# Mutating a nanobody against nitrogen utilization protein B

Target, nitrogen utilization protein B from an unclassified Candidatus Pelagibacter: MYEQIRLIIVQKIYEKITSSNKDIKFKKHPYIRYIKKIFYAYFEREIDLEKILKKHLDNTKINFNNIDLLLKIILKASIYELCYVKKTPSKVVIDEYLNVTARFYDTNQKKLVNAILDSVYKSQ

Starting nanobody (VHH): EVQLVESGGGLVQPGGSLRLSCTTSTSNFRFYTMGWYRQAPGKQRELVASIMGEGLTKYADSMKGRFTISRDNARNTVFLEMNNLTTEDTAVYYCNAERKGVVRPSANYWGQGTQVTVSS

The predicted pose of the binder on its target:
């Protein structure tokens, strides 16, 4: 059984950032081309993704610098798919990343992710 | 409140191996990032490795390839397998449990430490 693609994407981005080993390997997967597309696009557009994230955080009391690395990755990867890919319905993208968030975080972080992604979606 | 109980430290010869364990008392273990830190005499405490609930790991550059962190969520336990030890690995090793807060304050707990001594 194959892992959820957005979980794989988020985990590989985390591995790349936290590892001094640059040899990132991807397991065989039916959607491997899409996984790699999002993985590489994340790093190519990270500055723009952070600007979008910070813009939508300004409407909250939450400081960007207080958000841990993995939660930042989830937010930026989901923002990329919402803003640049647009092939998958936005509400499906949001639900998928909320499921990824729930694998690592409790309800408070999930509510934050939902609020930010809803704000990004509505700004489209 | 999270209680952390470390074990597995001791005296070992250069080139030897040790496995450290840390068991926690929390029912929410999977939400904690577990870590091993060490402090040699006269030095600052430094990260050795950390592991998130789904198994995502981070290693200090100097430890990669020799040390392996793992966790058993069913037993609320984190492990550090240390191989090819040298005298430079002599330190007190501390277990850490951290749960980052975004809306709520972060939670951060430390064990009392276990001594690892690498000596001929």
């Amino acid at each position: 059984m194959y892992e959820q693609i957005r979980l794989i994407i988020v985990q590989k981005i985390y591995e790349k950032i936290t590892s001094s080993n640059k040899d990132i390997k991807f397991k065989k997967h039916p959607y491997i081309r899409y996984i790699k597309k999002i993985f590489y696009a994340y790093f190519e557009r990270e500055i723009d993704l952070e600007k979008i994230l910070k813009k939508h955080l300004d409407n909250t009391k939450i400081n960007f610098n207080n958000i841990d690395l993995l939660l930042k990755i989830i937010l930026k990867a989901s923002i990329y798919e919402l803003c640049y890919v647009k092939k998958t319905p936005s509400k499906v993208v949001i639900d998928e990343y909320l499921n990824v968030t729930a694998r690592f975080y409790d309800t408070n972080q999930k509510k934050l992710v939902n609020a930010i992604l809803d704000s990004v979606y509505k700004s489209q | 409140e999270v209680q952390l109980v470390e074990s597995g430290g001791g005296l070992v010869q250069p080139g030897g191996s040790l496995r450290l364990s840390c068991t926690t008392s929390t029912s929410n273990f999977r939400f904690y990032t577990m870590g091993w830190y060490r402090q040699a005499p006269g030095k600052q405490r430094e990260l050795v490795a950390s592991i998130m609930g789904e198994g995502l790991t981070k290693y200090a550059d100097s430890m990669k390839g020799r040390f392996t962190i793992s966790r058993d969520n069913a037993r609320n336990t984190v492990f550090l397998e240390m191989n090819n030890l040298t005298t430079e690995d002599t330190a007190v090793y501390y277990c850490n449990a951290e749960r980052k807060g975004v809306v709520r304050p972060s939670a951060n707990y430390w064990g009392q430490g276990t001594q690892v001594t690498v000596s001929s």

The site combined helical target residues, including Gln11, Tyr14, Thr18, Leu70, Phe104 and Gln109, with loop residues such as Ile62, Asp68, Tyr105 and Asp106. The binder's CDR2 lay against Tyr14 and Leu70, its CDR1 met Tyr105 and Asp106, and its CDR3 reached Ile62, Asp68, Asp106 and Gln109. Residues are numbered sequentially along each chain, not by an antibody scheme.

All structures and effects described here came from computational prediction, and real binding may differ. Each mutant was made from the best design so far and compared with it.

## The CDR2 turn and the CDR3 loop

The binder's Gly55Ile mutation gave a predicted gain in binding over the starting design. The glycine in CDR2 had made no steady contact, whereas isoleucine packed against target Leu7 and Gln11. Binder Glu54 stopped packing on target Arg103 and Phe104, and binder Lys100 lost its backbone hydrogen bond to target Gln109. The new nonpolar contact presumably outweighed these losses, and Ile55 was kept.

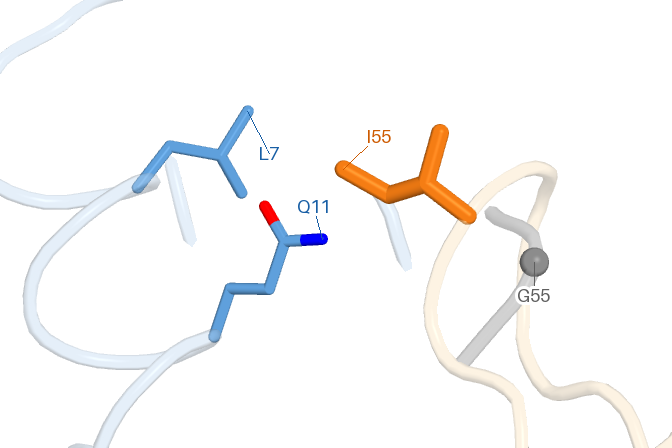
Gly55Ile beside target Leu7 and Gln11, with the old side chain gray, the new one orange and target residues blue, as in all close-ups. Dashes in these pictures mark polar contacts in a single prediction; the description keeps to bonds found in a majority of the models.

Against the best design so far, Glu98Val/Lys100Ser was predicted to bind far better. CDR3 position 98 had no steady contact in either form. Lys100 had rested on target Asn66 and Asp68, while the smaller serine met Tyr105. Binder Met52 also reached that tyrosine, and the backbone of binder Gly101 formed hydrogen bonds with target Asp68. The loop may have settled more snugly, although neither mutation could be credited alone. Both were carried forward.

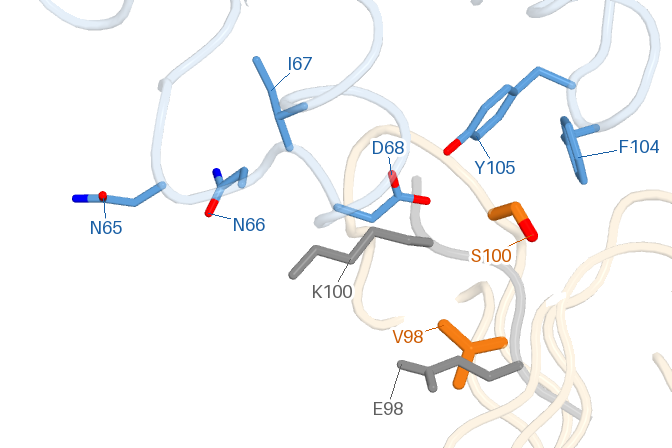
Glu98Val/Lys100Ser with target Asn66, Asp68, Phe104 and Tyr105.

Predicted affinity after Leu56Val/Gly101Met was greatly reduced, and the mutant could not be placed reliably on the target. Binder Leu56 had filled a patch formed by target Gln11, Tyr14, Leu70 and Phe104, which a shorter valine might cover poorly. Methionine added bulk where Gly101 had approached target Asp68. Either could have mattered, and neither was kept.

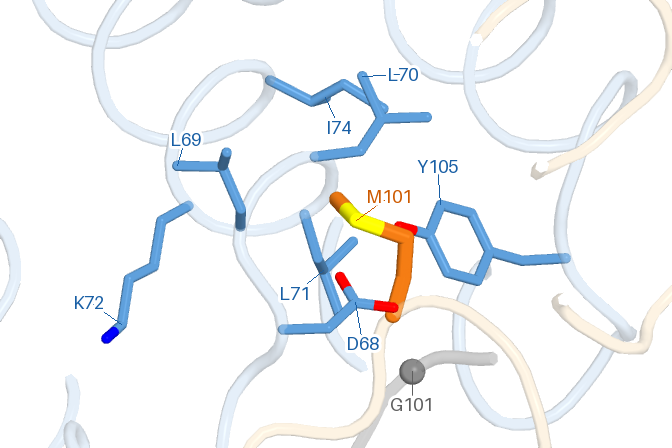
Gly101Met laid onto the earlier design's pose, near target Asp68, Leu70 and Tyr105.

Following Asn28Ser/Arg99Lys, the binder was expected to bind more strongly. Position 28 in CDR1 made no steady contact before or after, and Lys99 preserved the arginine's salt bridge to target Asp106. The contacts did not explain the gain, but this mutant became the best design so far.

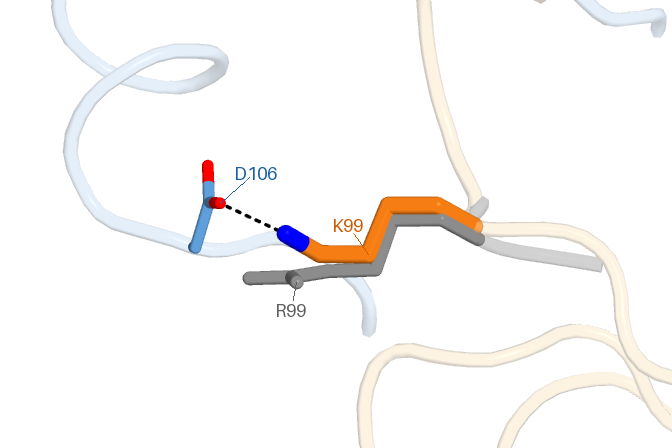
Arg99Lys opposite target Asp106.

## Phe31 and the neighboring loops

Carrying Phe31Trp/Gly53Phe/Leu56Tyr/Gly101Phe, the nanobody was predicted to be a far weaker binder, with no dependable binding arrangement. Binder Phe31 had packed on target Phe104, Tyr105 and Asp106, and binder Gly53 had just grazed Phe104. Enlarging both, along with the already engaged positions 56 and 101, probably crowded the interface. The set was discarded without any one mutation being singled out.

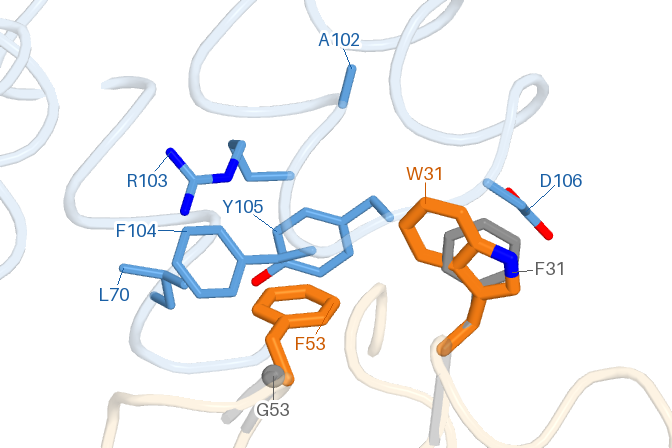
Phe31Trp and Gly53Phe laid onto the earlier design's pose, near target Arg103, Phe104, Tyr105 and Asp106.

In the model, Val103Gly destabilized the complex. This CDR3 valine had packed on target Asn66 and shared a backbone hydrogen bond with it, whereas glycine only brushed target Ile62. Binder Ser100 shifted from target Tyr105 toward Asp68 and Gln109. A branched side chain restricts backbone motion, so valine may have helped shape the loop as well as supplying contact. It was retained.

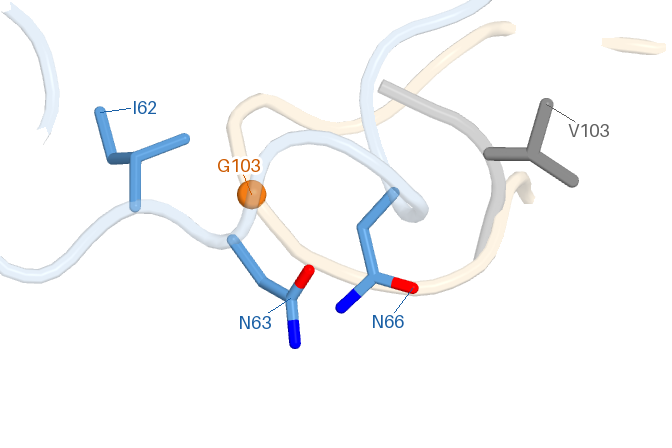
Val103Gly near target Ile62, Asn63 and Asn66, with the old binder laid onto the new pose.

For Phe31Thr/Ser100Ala, the computed result was a large loss of binding, and no convincing complex emerged. Both original residues had touched target Tyr105. Threonine lacked the broad ring of Phe31, and alanine lacked the serine hydroxyl. Losing the ring was a plausible cause, but the pair could not separate the effects and was dropped.

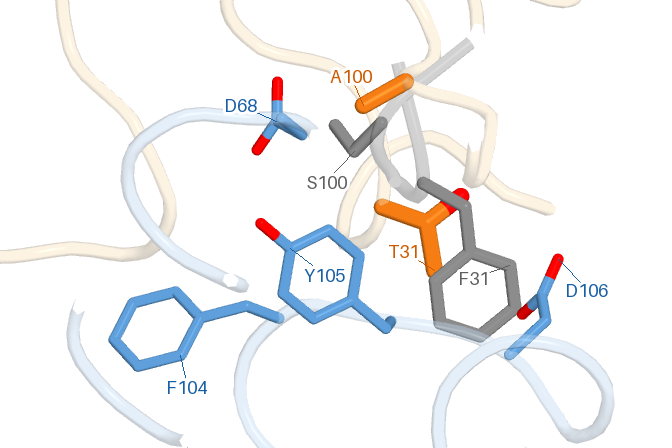
Phe31Thr/Ser100Ala with target Asp68, Phe104, Tyr105 and Asp106.

Relative to the best design so far, Ile55Gln/Ser100Met was predicted to bind far worse. Gln55 traded packing on target Gln11 for a hydrogen bond to target Glu3. Met100 left target Tyr105 for Asp68 and Gln109, and the backbone bond to Asp68 passed from binder Gly101 to Val102. Exposed hydrogen bonds compete with water, so the glutamine may have repaid little of the lost packing. Neither mutation was adopted.

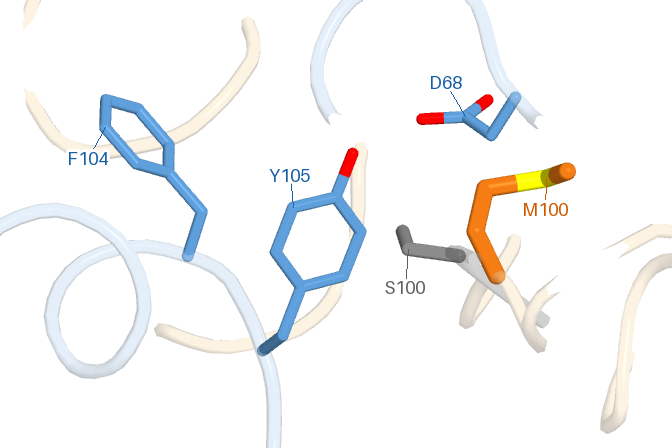
Ser100Met among target Asp68, Phe104 and Tyr105.

Modelled affinity after Ile55His/Leu56Val/Lys58Thr/Ser100Arg fell sharply. His55 only skimmed target Glu3, Val56 kept target Gln11 and Tyr14 but lost Leu70 and Phe104, and Thr58 scarcely reached target Thr18. Arg100 packed on target Phe104 and Tyr105, while binder Lys99 lost its salt bridge. Thinner coverage by CDR2 and the broken charge pair were both possible causes, and the mutant was set aside.

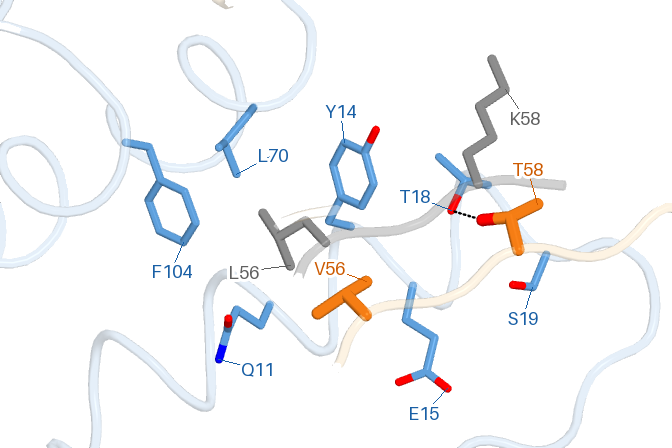
Leu56Val and Lys58Thr facing target Gln11, Tyr14, Thr18, Leu70 and Phe104.

## The CDR3 tip and its surroundings

With Phe31Leu/Val102Ile, the binder was expected to bind more weakly. Leu31 kept target Tyr105 and Asp106 but lost Phe104. Binder Val102 had packed on target Ile62 and Asn66, whereas isoleucine reached Ile62, Leu71, Gln109 and Leu112 and took over the backbone bond to Asp68. Binder Val103 lost its backbone bond to Asn66. The wider contact thus came with a rearranged loop, and the pair was not kept.

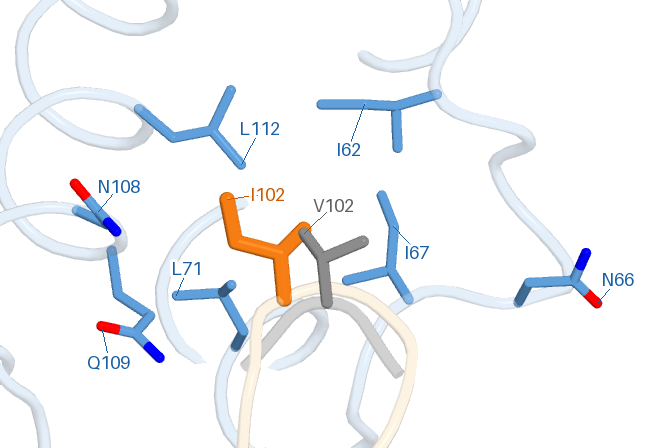
Val102Ile near target Ile62, Asn66, Leu71, Gln109 and Leu112.

Carrying Gly101Tyr, the nanobody was a weaker binder by prediction. The glycine's backbone bonds to target Asp68 disappeared, and tyrosine only grazed target Asn66 and Gln109. Binder Met52 and Ser100 also left target Tyr105. The ring seemed to displace the loop without finding a surface to pack on, so it was rejected.

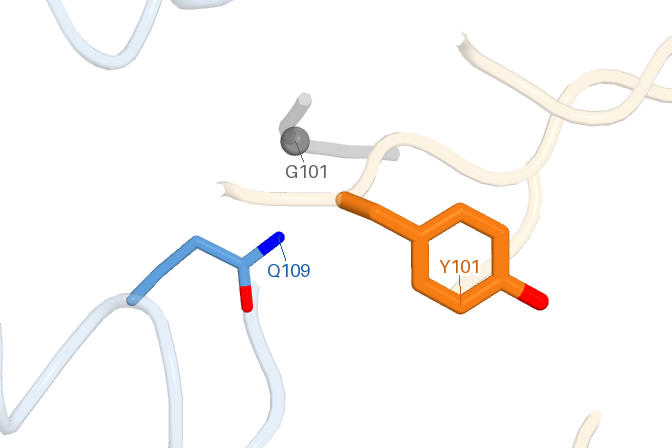
Gly101Tyr beside target Gln109, with the old binder laid onto the new pose.

Met52Phe/Gly101Lys strongly destabilized the modelled complex, leaving its geometry uncertain. Binder Met52 had lain against target Leu70 and Tyr105, where a rigid ring might fit less easily. Lysine put a long side chain where glycine had bonded to target Asp68. Their separate effects were unknown, and both were discarded.

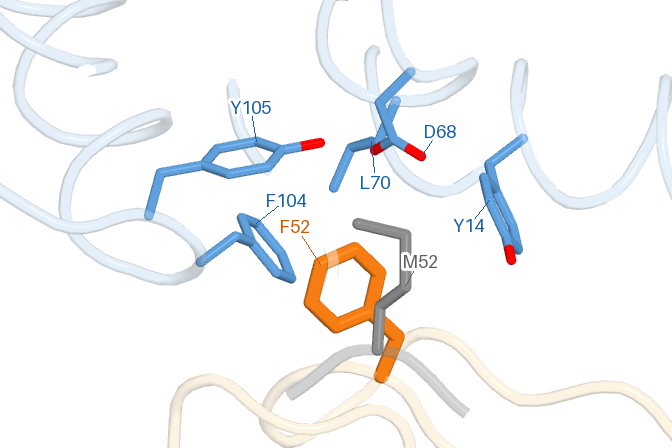
Met52Phe with target Tyr14, Leu70, Phe104 and Tyr105.

Val102Ile on its own gave a predicted loss relative to the best design so far. Isoleucine again reached target Leu71, Gln109 and Leu112 and replaced binder Gly101 in bonding to target Asp68. This mutation was therefore unfavorable even without Phe31Leu. The extra carbon may have forced a less comfortable loop shape despite the wider contact, and valine stayed.

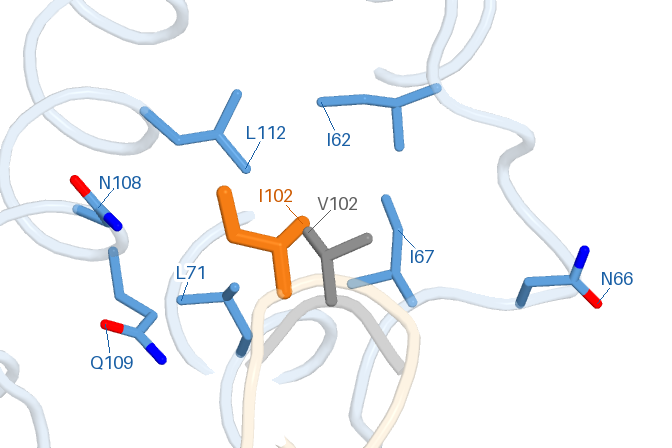
Val102Ile alone, near target Ile62, Asn66, Leu71, Gln109 and Leu112.

Compared with the best design so far, Phe31Tyr/Lys58Arg was predicted to bind about equally well. Tyr31 held target Tyr105 and Asp106, though not Phe104, and Arg58 packed on target Thr18 as lysine had. Preserving an aromatic ring and a long basic side chain apparently preserved their roles. The best design so far was unchanged.

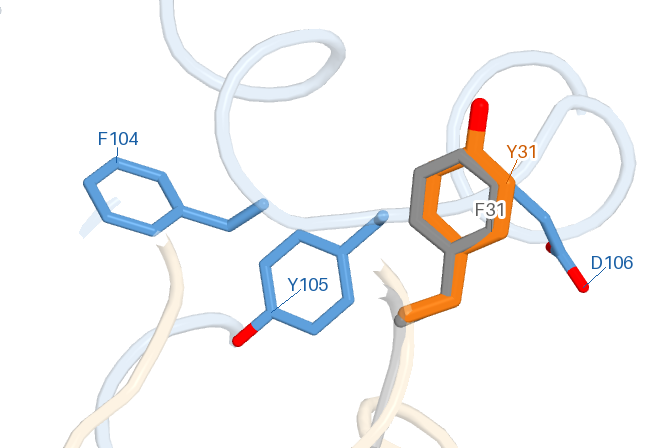
Phe31Tyr against target Phe104, Tyr105 and Asp106.

Computed affinity after Val103Leu was much lower. Leucine still packed on target Asn66 but lost the backbone bond to it. Binder Gly101 also lost its bond to the backbone of target Asp68, and binder Phe31 left target Asp106. Together with the glycine mutant, this suggested that valine's compact, branched shape suited the loop, and it was again retained.

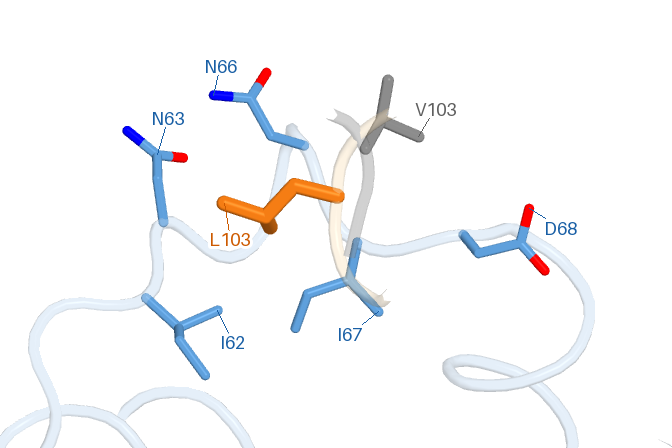
Val103Leu near target Ile62, Asn66 and Asp68.

## The surface around target Phe104 and Tyr105

Following Met52Ile/Lys58Arg/Gly101Gln/Ala107Leu, the binder was predicted to bind more strongly. Ile52 kept target Leu70 and exchanged Tyr105 for Tyr14 and Phe104, while Arg58 stayed on target Thr18. Gln101 gave up the bonds to target Asp68 and only brushed Gln109, and CDR3 position 107 remained without steady contact. Binder Ser100 now packed on Asp68 and bonded to Gln109, and binder Ile55 regained target Leu7.

Better nonpolar packing at position 52 was a plausible contributor, but no mutant isolated it. Glycine at 101 was evidently not indispensable. All four mutations were carried forward.

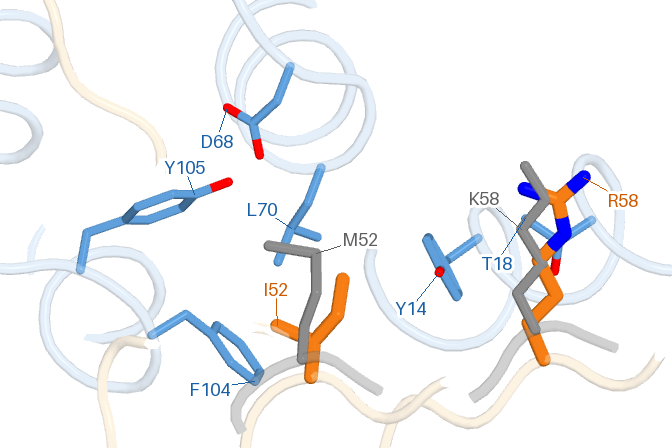
Met52Ile and Lys58Arg with target Tyr14, Thr18, Leu70 and Phe104.

Carrying Phe31Ser, the nanobody was expected to be a far weaker binder. Phenylalanine had packed on target Tyr105 and Asp106, whereas serine merely grazed target Phe104. Binder Ile55 also lost target Leu7, and binder Ser100 lost a hydrogen bond to target Gln109. The ring probably helped seat the whole binder, and it was retained.

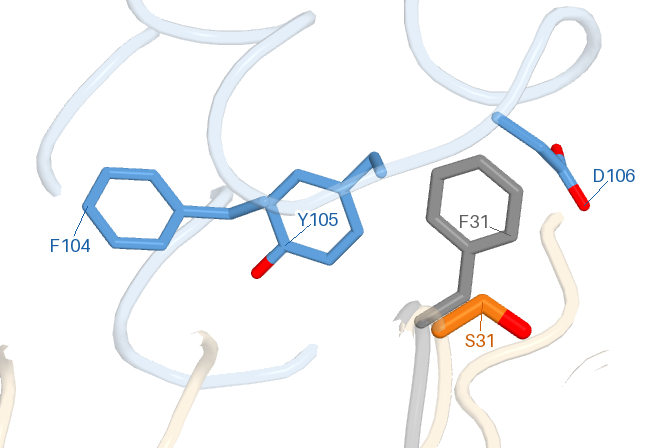
Phe31Ser opposite target Phe104, Tyr105 and Asp106.

## What the target wants from a binder

The best design overall carried Asn28Ser/Met52Ile/Gly55Ile/Lys58Arg/Glu98Val/Arg99Lys/Lys100Ser/Gly101Gln/Ala107Leu. It was predicted to bind far better than the starting nanobody, with a confidently modelled interface.

Final sequence: EVQLVESGGGLVQPGGSLRLSCTTSTSSFRFYTMGWYRQAPGKQRELVASIIGEILTRYADSMKGRFTISRDNARNTVFLEMNNLTTEDTAVYYCNAVKSQVVRPSLNYWGQGTQVTVSS

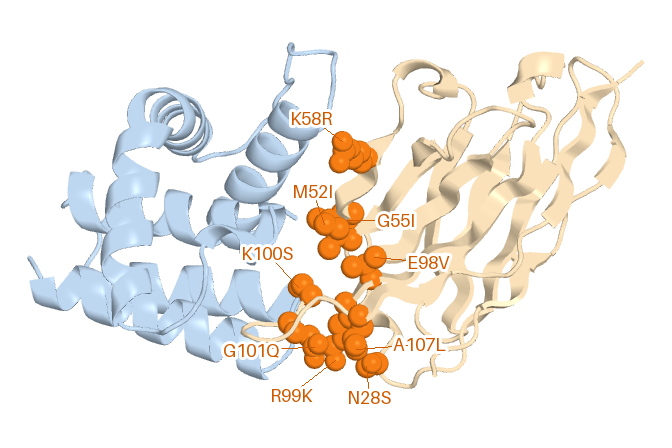
The whole final complex, with the target pale blue, the binder pale orange and side chains that differ from the start as orange spheres.

The predictions favored aliphatic side chains in CDR2, with Ile52 and Leu56 covering target Tyr14, Leu70 and Phe104, and Ile55 reaching target Leu7. They favored phenylalanine, or possibly tyrosine, at binder position 31 against target Tyr105 and Asp106. A long basic residue at binder position 58 suited target Thr18, and framework Asp61 kept its hydrogen bond to target Ser20.

In CDR3, the predictions favored a positive charge at 99 opposite target Asp106, a small serine at 100 by target Asp68 and Gln109, and valines at 102 and 103. They argued against shrinking Phe31 to a small polar residue, resizing either valine or placing tyrosine at 101. Combinations that made position 55 polar, shortened Leu56 or added several bulky rings also fared poorly, although the individual causes remained uncertain.